# Tuning a nanobody against a bacterial glutaredoxin domain protein

The target is a glutaredoxin domain-containing protein from bacteria, and the sequence used here may be just one domain of it. The nanobody sits against a stretch of helix and the loop that follows.

Target sequence: MKHIIVYVKTGCPWCIGVTNLLKEKGVAHEERNVTQNKAFMDEMVQKSGQSKAPTLDIDGHILADSDKEQVAAYLGL

Starting nanobody: QLQLVESGGGLVQAGGSMRLSCAASRNDDILFIGWHRQAPGKQRELVAKIFSGSTNYADSVKGRFTISRDNTKNTVYLQMNSLKVEDTAVYYCAAIIYYNYEDYWGQGTQVTVSS

The two are predicted to dock like this:
Amino acid sequence: MKHIIVYVKTGCPWCIGVTNLLKEKGVAHEERNVTQNKAFMDEMVQKSGQSKAPTLDIDGHILADSDKEQVAAYLGL
Amino acid sequence: QLQLVESGGGLVQAGGSMRLSCAASRNDDILFIGWHRQAPGKQRELVAKIFSGSTNYADSVKGRFTISRDNTKNTVYLQMNSLKVEDTAVYYCAAIIYYNYEDYWGQGTQVTVSS
Repeated sequence: MKHIIVYVKTGCPWCIGVTNLLKEKGVAHEERNVTQNKAFMDEMVQKSGQSKAPTLDIDGHILADSDKEQVAAYLGL
Repeated sequence: QLQLVESGGGLVQAGGSMRLSCAASRNDDILFIGWHRQAPGKQRELVAKIFSGSTNYADSVKGRFTISRDNTKNTVYLQMNSLKVEDTAVYYCAAIIYYNYEDYWGQGTQVTVSS
């Protein structure tokens, strides 16, 4: 079972696309909202080198500035 | 507000070395500065970074690439040794300002490693 963190911004359509995909496919994940928490923003920046969401940490593999198609391709969904 | 200018790219033979430079127009409030690369048909990847004074590298370049900083010149360097054909990419310098979290990117510099 993969450990997945999804960094999201409030009101971000691509973020909603990704989280809906994961929910629909039954993929467990933790959402971290970077708009509401500076510590989560710093985490995302540190891991990805970017301030753009959504960014996923999938067992240490970082998918930065992603969308649902890129996430689906990586996870084989 | 922040400008980043890369230089030092070009053509190099496999096994060779090259140093990239990233000159920043200012050095205050930088949370992150580092190097990404993008090979044709691939997603951009982070290869080396300085975050809050700590350096880190992608596994694919660890032991071969070294990031360093000269604060007197507002310049960050990427020393690339033991270059491989798969290191061929456009290399981008990027920085993030901690008070507004805006991303700043250079225009990119081509590195081509021939066999």

Every structure and every effect on binding described here comes from computation, not experiment. Residues are numbered sequentially along each chain, not by an antibody scheme.

The target's helix presents Lys38, Met41, Asp42, Val45 and Gln46, and its loop runs from Gly49 through Gln50 and Ser51 to Lys52. In the starting model, the binder's Leu31, Phe32, Phe51, Ile96 and Tyr101 gather around target Val45, while its His36, Asp103 and Trp105 meet the loop. Each round makes substitutions in the current lead, the best design so far, and is judged against it.

## Round 1: Ile96Leu

If Ile96Leu is applied to the binder, predicted binding goes down sharply. Ile96, in CDR3, rests against target Val45, Gln50 and Ser51, where helix and loop meet. The leucine variant cannot be placed reliably on the target. Leucine has the same size but branches farther from the backbone, which suggests that shape matters here beyond hydrophobicity alone.

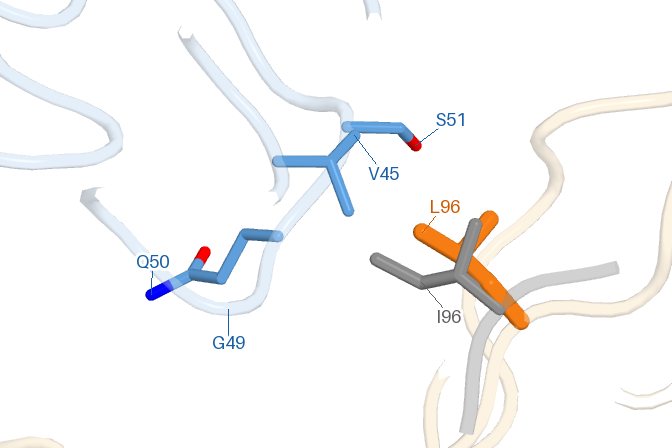
Ile96Leu beside target Val45, Gly49, Gln50 and Ser51, with the old side chain in gray, the new one in orange and target residues in blue. Each close-up shows one of several predicted models, with close polar atoms joined by dashes; a bond that most other predictions lack is treated as absent in the text.

## Round 2: Phe51Asp and Glu102Ser

Phe51Asp with Glu102Ser is predicted to render the binder less potent than the current lead. Phe51, in CDR2, lies against target Val45 and Gln46, whereas Glu102, in CDR3, only grazes target Ser51. The variant has no dependable modelled position. Trading a ring for a charge beside a valine is a plausible cost, but the substitutions cannot be judged separately.

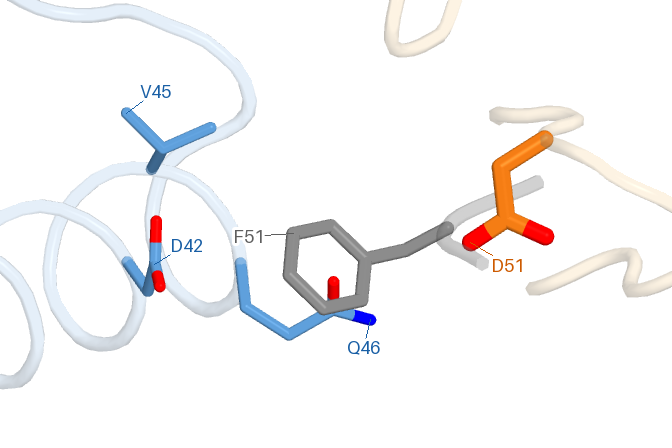
Phe51Asp with target Asp42, Val45 and Gln46.

## Round 3: Ile96Trp

Ile96Trp in the binder is expected to lower affinity greatly. How this variant docks is uncertain, but the space that isoleucine fills between target Val45, Gln50 and Ser51 is probably too tight for an indole. Together with the leucine result, this points to a closely fitted position.

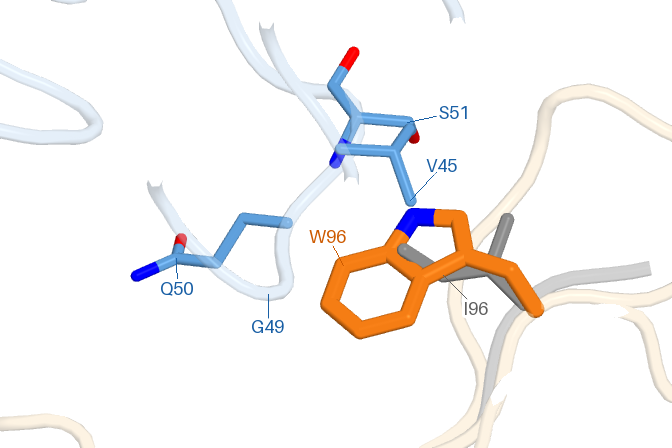
Ile96Trp, laid onto the earlier design's pose, with target Val45, Gly49, Gln50 and Ser51.

## Round 4: Leu31Tyr and Ser52Arg

Against the target, Leu31Tyr with Ser52Arg makes for an essentially unchanged binder in the prediction. In CDR1, Tyr31 keeps leucine's contact with target Val45 and adds packing and a hydrogen bond to Asp42. However, binder Tyr101 loses its own hydrogen bond to Asp42, so gain and loss may cancel. Position 52, in CDR2, makes no lasting target contact before or after. Neither substitution is kept.

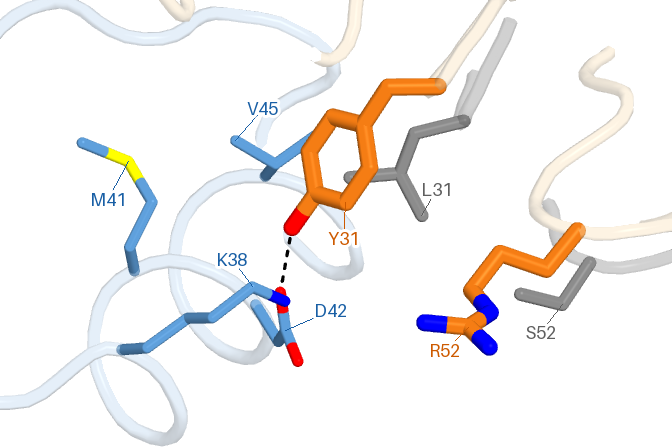
Leu31Tyr and Ser52Arg with target Lys38, Met41, Asp42 and Val45.

## Round 5: Tyr101Lys

If Tyr101Lys is applied, computed binding falls steeply. Tyr101, in CDR3, lies across target Met41, Asp42 and Val45 and hydrogen-bonds to Asp42, while its backbone bonds to Ser51. No trustworthy arrangement emerges for the variant. Lysine could in principle pair with Asp42, but a flexible charged chain seems a poor replacement for the ring's broad surface.

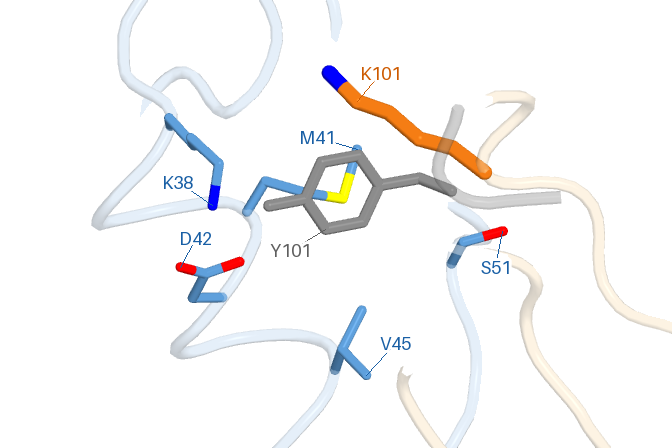
Tyr101Lys with target Lys38, Met41, Asp42, Val45 and Ser51.

## Round 6: Asp103Arg

Asp103Arg is predicted to render the binder far less potent. Asp103, in CDR3, sits against target Gln50 and Ser51 and hydrogen-bonds to the backbone and side chain of Ser51. The variant's placement is unresolved. Arginine cannot accept hydrogen bonds as a carboxylate does, and nearby target Lys52 may repel it.

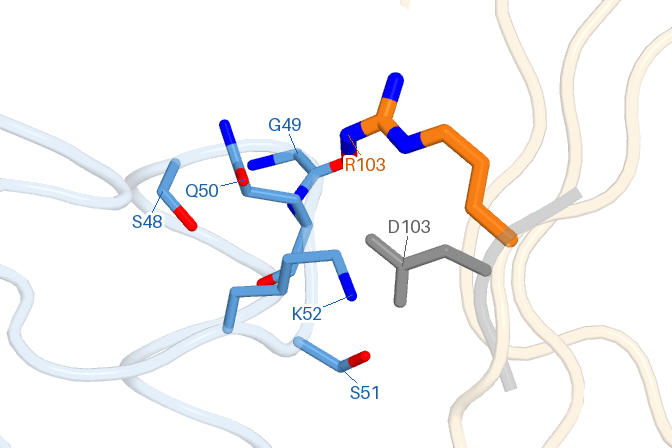
Asp103Arg with target Ser48, Gly49, Gln50, Ser51 and Lys52.

## Round 7: Phe32Leu and Asp103Thr

Phe32Leu with Asp103Thr is expected to lower affinity. Phe32, in CDR1, covers target Val45 and Gly49, and leucine offers less surface for that job. Threonine at binder position 103 remains polar but gives up the charge facing target Ser51. With no reliable model of the complex, either change or both could be responsible.

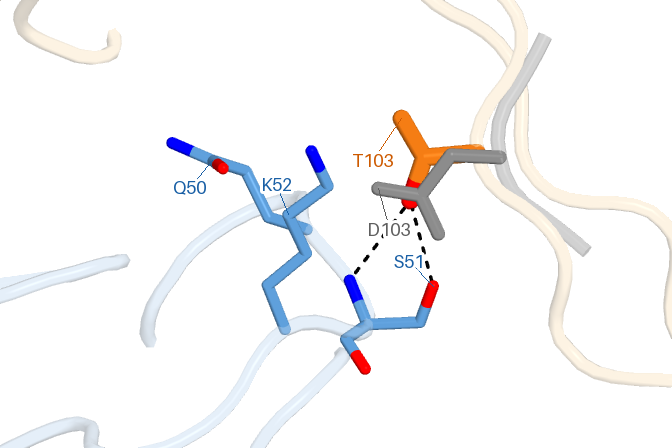
Asp103Thr with target Gln50, Ser51 and Lys52.

## Round 8: Asp103Phe

Asp103Phe makes for a worse predicted binder. The docking is again uncertain, but a phenyl ring cannot reproduce aspartate's hydrogen bonds to target Ser51, so this polar loop appears to prefer an acceptor. The starting nanobody remains the current lead.

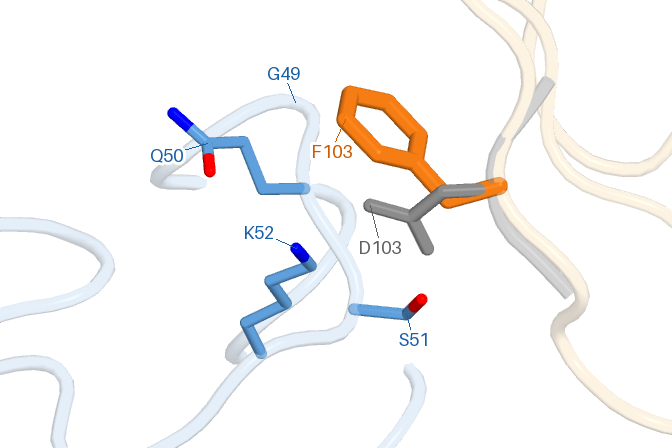
Asp103Phe with target Gly49, Gln50, Ser51 and Lys52.

## Round 9: Ser52Arg and Tyr98Asp

If Ser52Arg and Tyr98Asp are applied together, predicted binding goes up. Neither original residue holds a steady contact with the target. Now Arg52 forms a salt bridge with target Asp42, and Asp98, in CDR3, forms one with target Lys38. Each also lies near a like charge, Arg52 near Lys38 and Asp98 near Asp42, but the attractions apparently prevail. Elsewhere, binder Leu46 gains packing against target Ser48, and binder Lys49 against target Gln46.

Arg52 finds no partner in round 4, so it may depend on its neighbors, although Asp98 is not tested alone. Both substitutions enter the current lead.

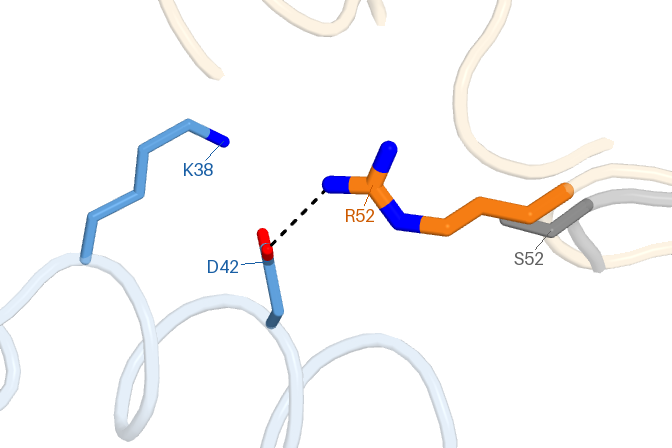
Ser52Arg with target Lys38 and Asp42.

## Round 10: Leu31Trp

Leu31Trp is predicted to render the binder much less potent than the current lead. Leu31 touches target Val45, while the tryptophan variant settles into no convincing position. Since tyrosine is accommodated in round 4, the larger indole may exceed the room beside the helix, though the surrounding design has also changed.

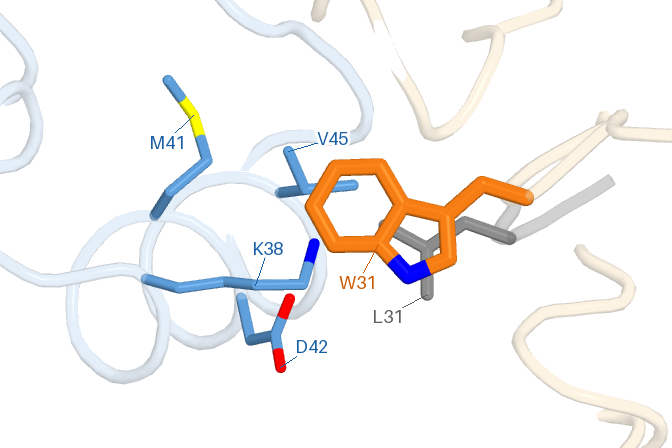
Leu31Trp with target Lys38, Met41, Asp42 and Val45.

## Round 11: Asn100Thr

Asn100Thr in the binder is expected to raise affinity. This CDR3 position has no stable target contact with either side chain, so direct contacts do not explain the gain. Its neighbor Tyr99, however, now leans on target Lys38. The beta-branched threonine may favor a loop shape that brings that ring into place. Asn100Thr is carried forward.

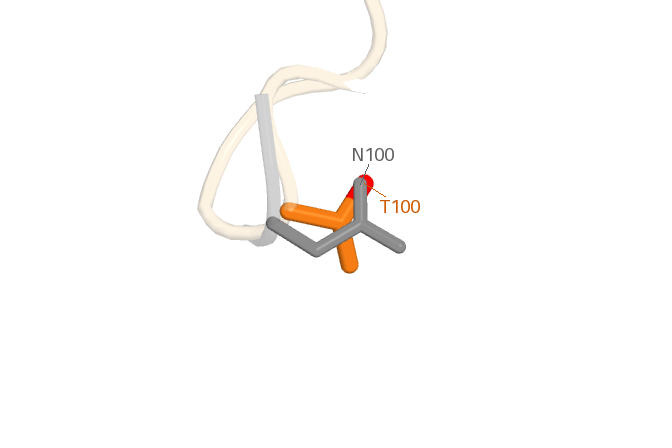
Asn100Thr, with no target residue close enough to be drawn.

## Round 12: Asp103Glu

Against the target, Asp103Glu makes for a better predicted binder. In the current lead, Asp103 by now only brushes target Ser51 and Lys52. Glutamate hydrogen-bonds to the backbone and side chain of Ser51, lies against Gln50 and Lys52, and forms a salt bridge with Lys52.

Unlike arginine, threonine and phenylalanine, it preserves the negative charge, and its extra methylene probably supplies the reach to use it. Asp103Glu joins the current lead.

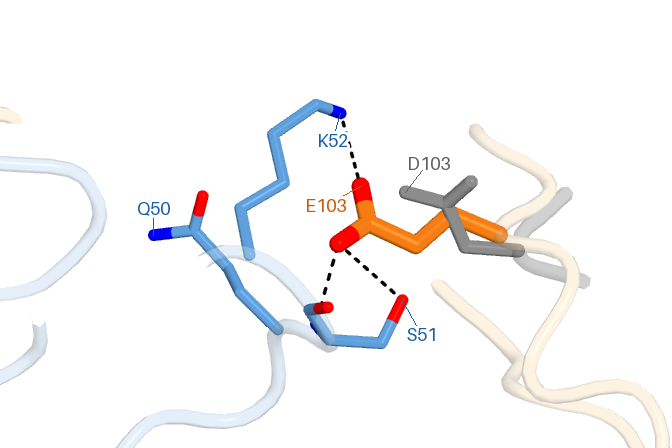
Asp103Glu with target Gln50, Ser51 and Lys52.

## Round 13: Ser54Ile

If Ser54Ile is applied, modelled binding stays about flat. Neither side chain at this CDR2 position engages the target consistently, so the added hydrophobic surface presumably has nothing to cover. Serine stays.

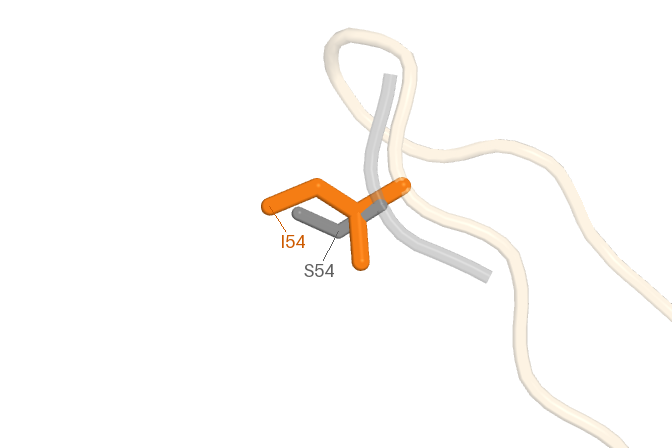
Ser54Ile, with no target residue near enough to be shown.

## Round 14: Phe32Val and Ile96Leu

Phe32Val with Ile96Leu is predicted to render the binder far less potent. Both positions keep their target partners: Val45 and Gly49 for Val32, and Val45, Gln50 and Ser51 for Leu96. The visible loss is at binder His36, a framework residue, which no longer touches target Gly49 or bonds to its backbone.

Reshaping the central residues may therefore disturb their neighbors. Ile96Leu is harmful alone in round 1, but the share due to Phe32Val is unknown.

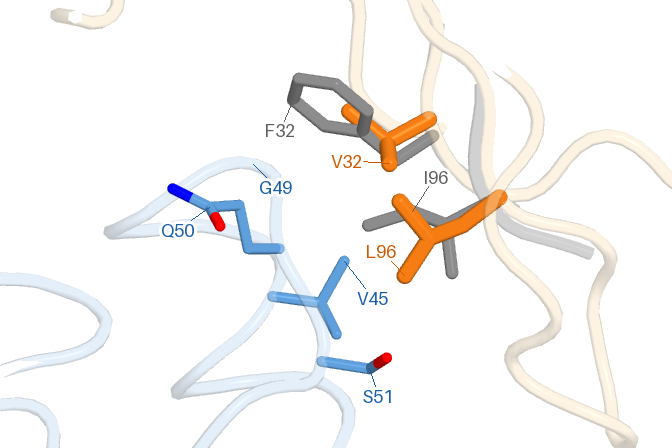
Ile96Leu and Phe32Val with target Val45, Gly49, Gln50 and Ser51.

## Round 15: Phe51Gln and Arg52Glu

Phe51Gln with Arg52Glu is expected to lower affinity. In the current lead, Phe51 spans target Asp42, Val45 and Gln46. Glutamine hydrogen-bonds to the backbones of Asp42 and Gln46 but packs against Gln46 alone. Glu52 replaces the salt bridge to Asp42 with a like charge close to it.

Binder Leu46 also gains contact with target Gly49, while binder Trp105 leaves target Gln50. The new contacts seem insufficient to offset the lost packing and the charge reversal together.

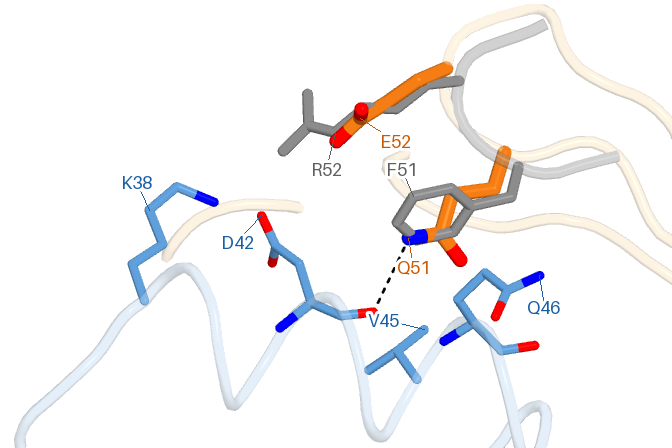
Phe51Gln and Arg52Glu with target Lys38, Asp42, Val45 and Gln46.

## Round 16: Leu31Tyr and Phe32Trp

Leu31Tyr with Phe32Trp makes for a much worse predicted binder. Both residues retain the earlier packing, and each adds a hydrogen bond to the target, Tyr31 to Asp42 and Trp32 to the Val45 backbone. Yet binder Phe51 loses contact with target Asp42, binder Ile96 with target Ser51, and binder Tyr101 no longer bonds to Asp42. The larger rings probably gain their contacts by displacing established ones.

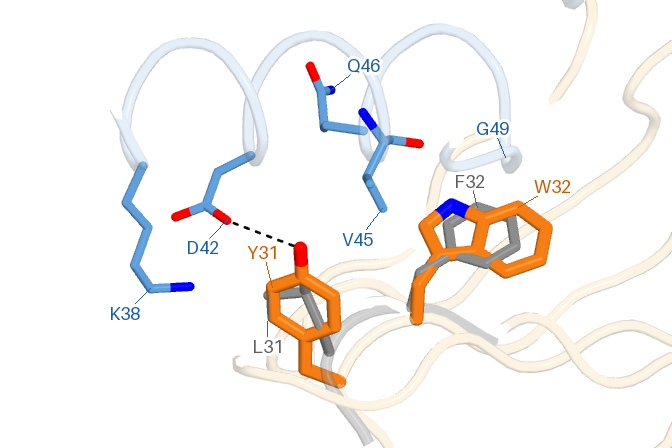
Phe32Trp and Leu31Tyr with target Lys38, Asp42, Val45, Gln46 and Gly49.

## Round 17: Phe51Tyr

If Phe51Tyr is applied, predicted binding goes down. Tyrosine keeps the contact with target Gln46 but loses those with Asp42 and Val45. Its hydroxyl needs both room and a polar partner, which may shift the ring off the helix. As with glutamine here, the decline accompanies lost contact with Val45.

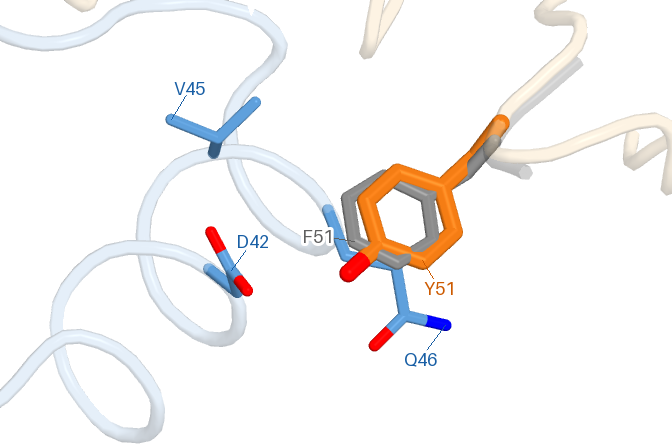
Phe51Tyr with target Asp42, Val45 and Gln46.

## Round 18: Tyr99Trp

Tyr99Trp is predicted to leave the binder about as potent as the current lead. Either ring at this CDR3 position rests on target Lys38, suggesting that tyrosine already supplies the surface the lysine can use. Tyr99 stays.

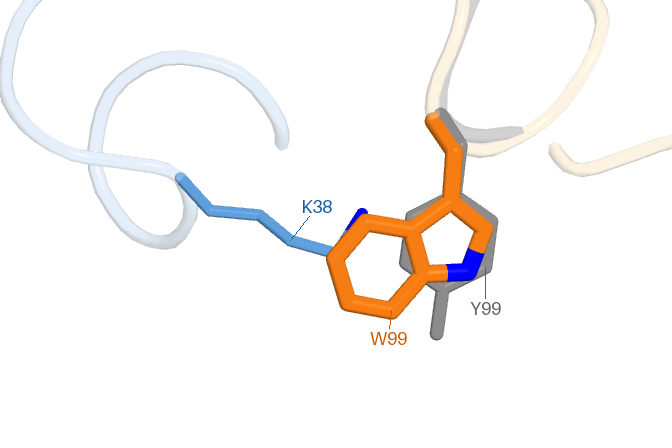
Tyr99Trp with target Lys38.

## Round 19: Lys49Asn and Arg52Tyr

Lys49Asn with Arg52Tyr is expected to leave affinity roughly intact. Lys49, in CDR2, touches target Gln46 and bonds to its backbone, and the shorter asparagine loses that hold. Tyr52 gives up the salt bridge but lies against target Asp42, hydrogen-bonds to it and to Lys38, and removes a positive charge near Lys38. Binder Leu46 gains contact with target Gly49. These changes may balance, and neither substitution is kept.

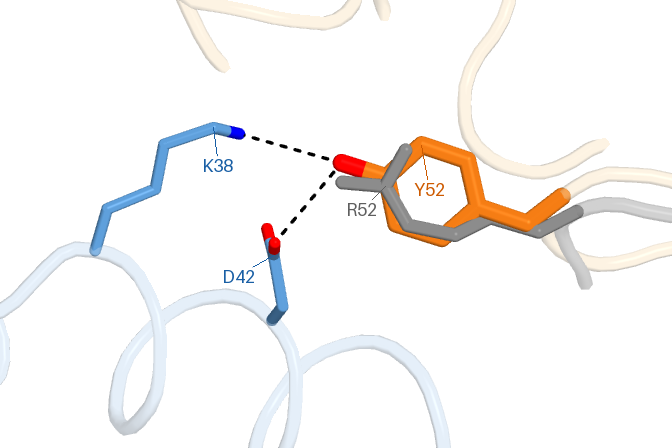
Arg52Tyr with target Lys38 and Asp42.

## The resulting design: Ser52Arg, Tyr98Asp, Asn100Thr and Asp103Glu

The best design overall is the lead from round 12. It is predicted to bind far better than the starting nanobody, with moderate confidence in its modelled interface.

Final sequence: QLQLVESGGGLVQAGGSMRLSCAASRNDDILFIGWHRQAPGKQRELVAKIFRGSTNYADSVKGRFTISRDNTKNTVYLQMNSLKVEDTAVYYCAAIIDYTYEEYWGQGTQVTVSS

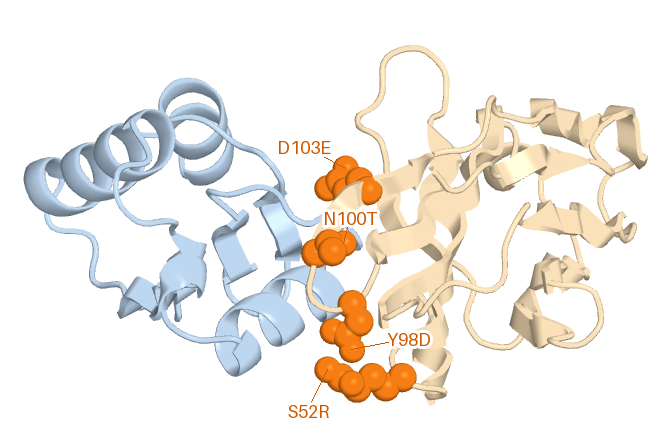
The whole final complex, with the target in pale blue, the binder in pale orange and the side chains that differ from the start as orange spheres.

## What this target wants from a binder

The predictions favor a closely fitted hydrophobic cluster around target Val45, made of binder Leu31, Phe32, Phe51, Ile96 and Tyr101. Single substitutions support isoleucine at 96, a plain phenyl ring at 51 and tyrosine at 101, which in the final model hydrogen-bonds to target Lys38 and Asp42. Alongside this cluster, binder His36, Lys49 and Trp105 meet target Gly49, Gln46 and Gln50, respectively.

At the edges, the predictions favor complementary polar groups. Binder Arg52 and Asp98 together match target Asp42 and Lys38, although Tyr52 paired with Asn49 does about as well. Binder position 99 accepts tyrosine or tryptophan against Lys38, with Thr100 apparently helping indirectly. At binder position 103, the preference is for an acid long enough to reach target Ser51 and Lys52.

The predictions disfavor tryptophan at binder positions 31 and 96, polar replacements at 51, lysine at 101 and loss of the negative charge at 103. They also caution against counting a new hydrogen bond as a gain before checking which neighboring contacts it displaces.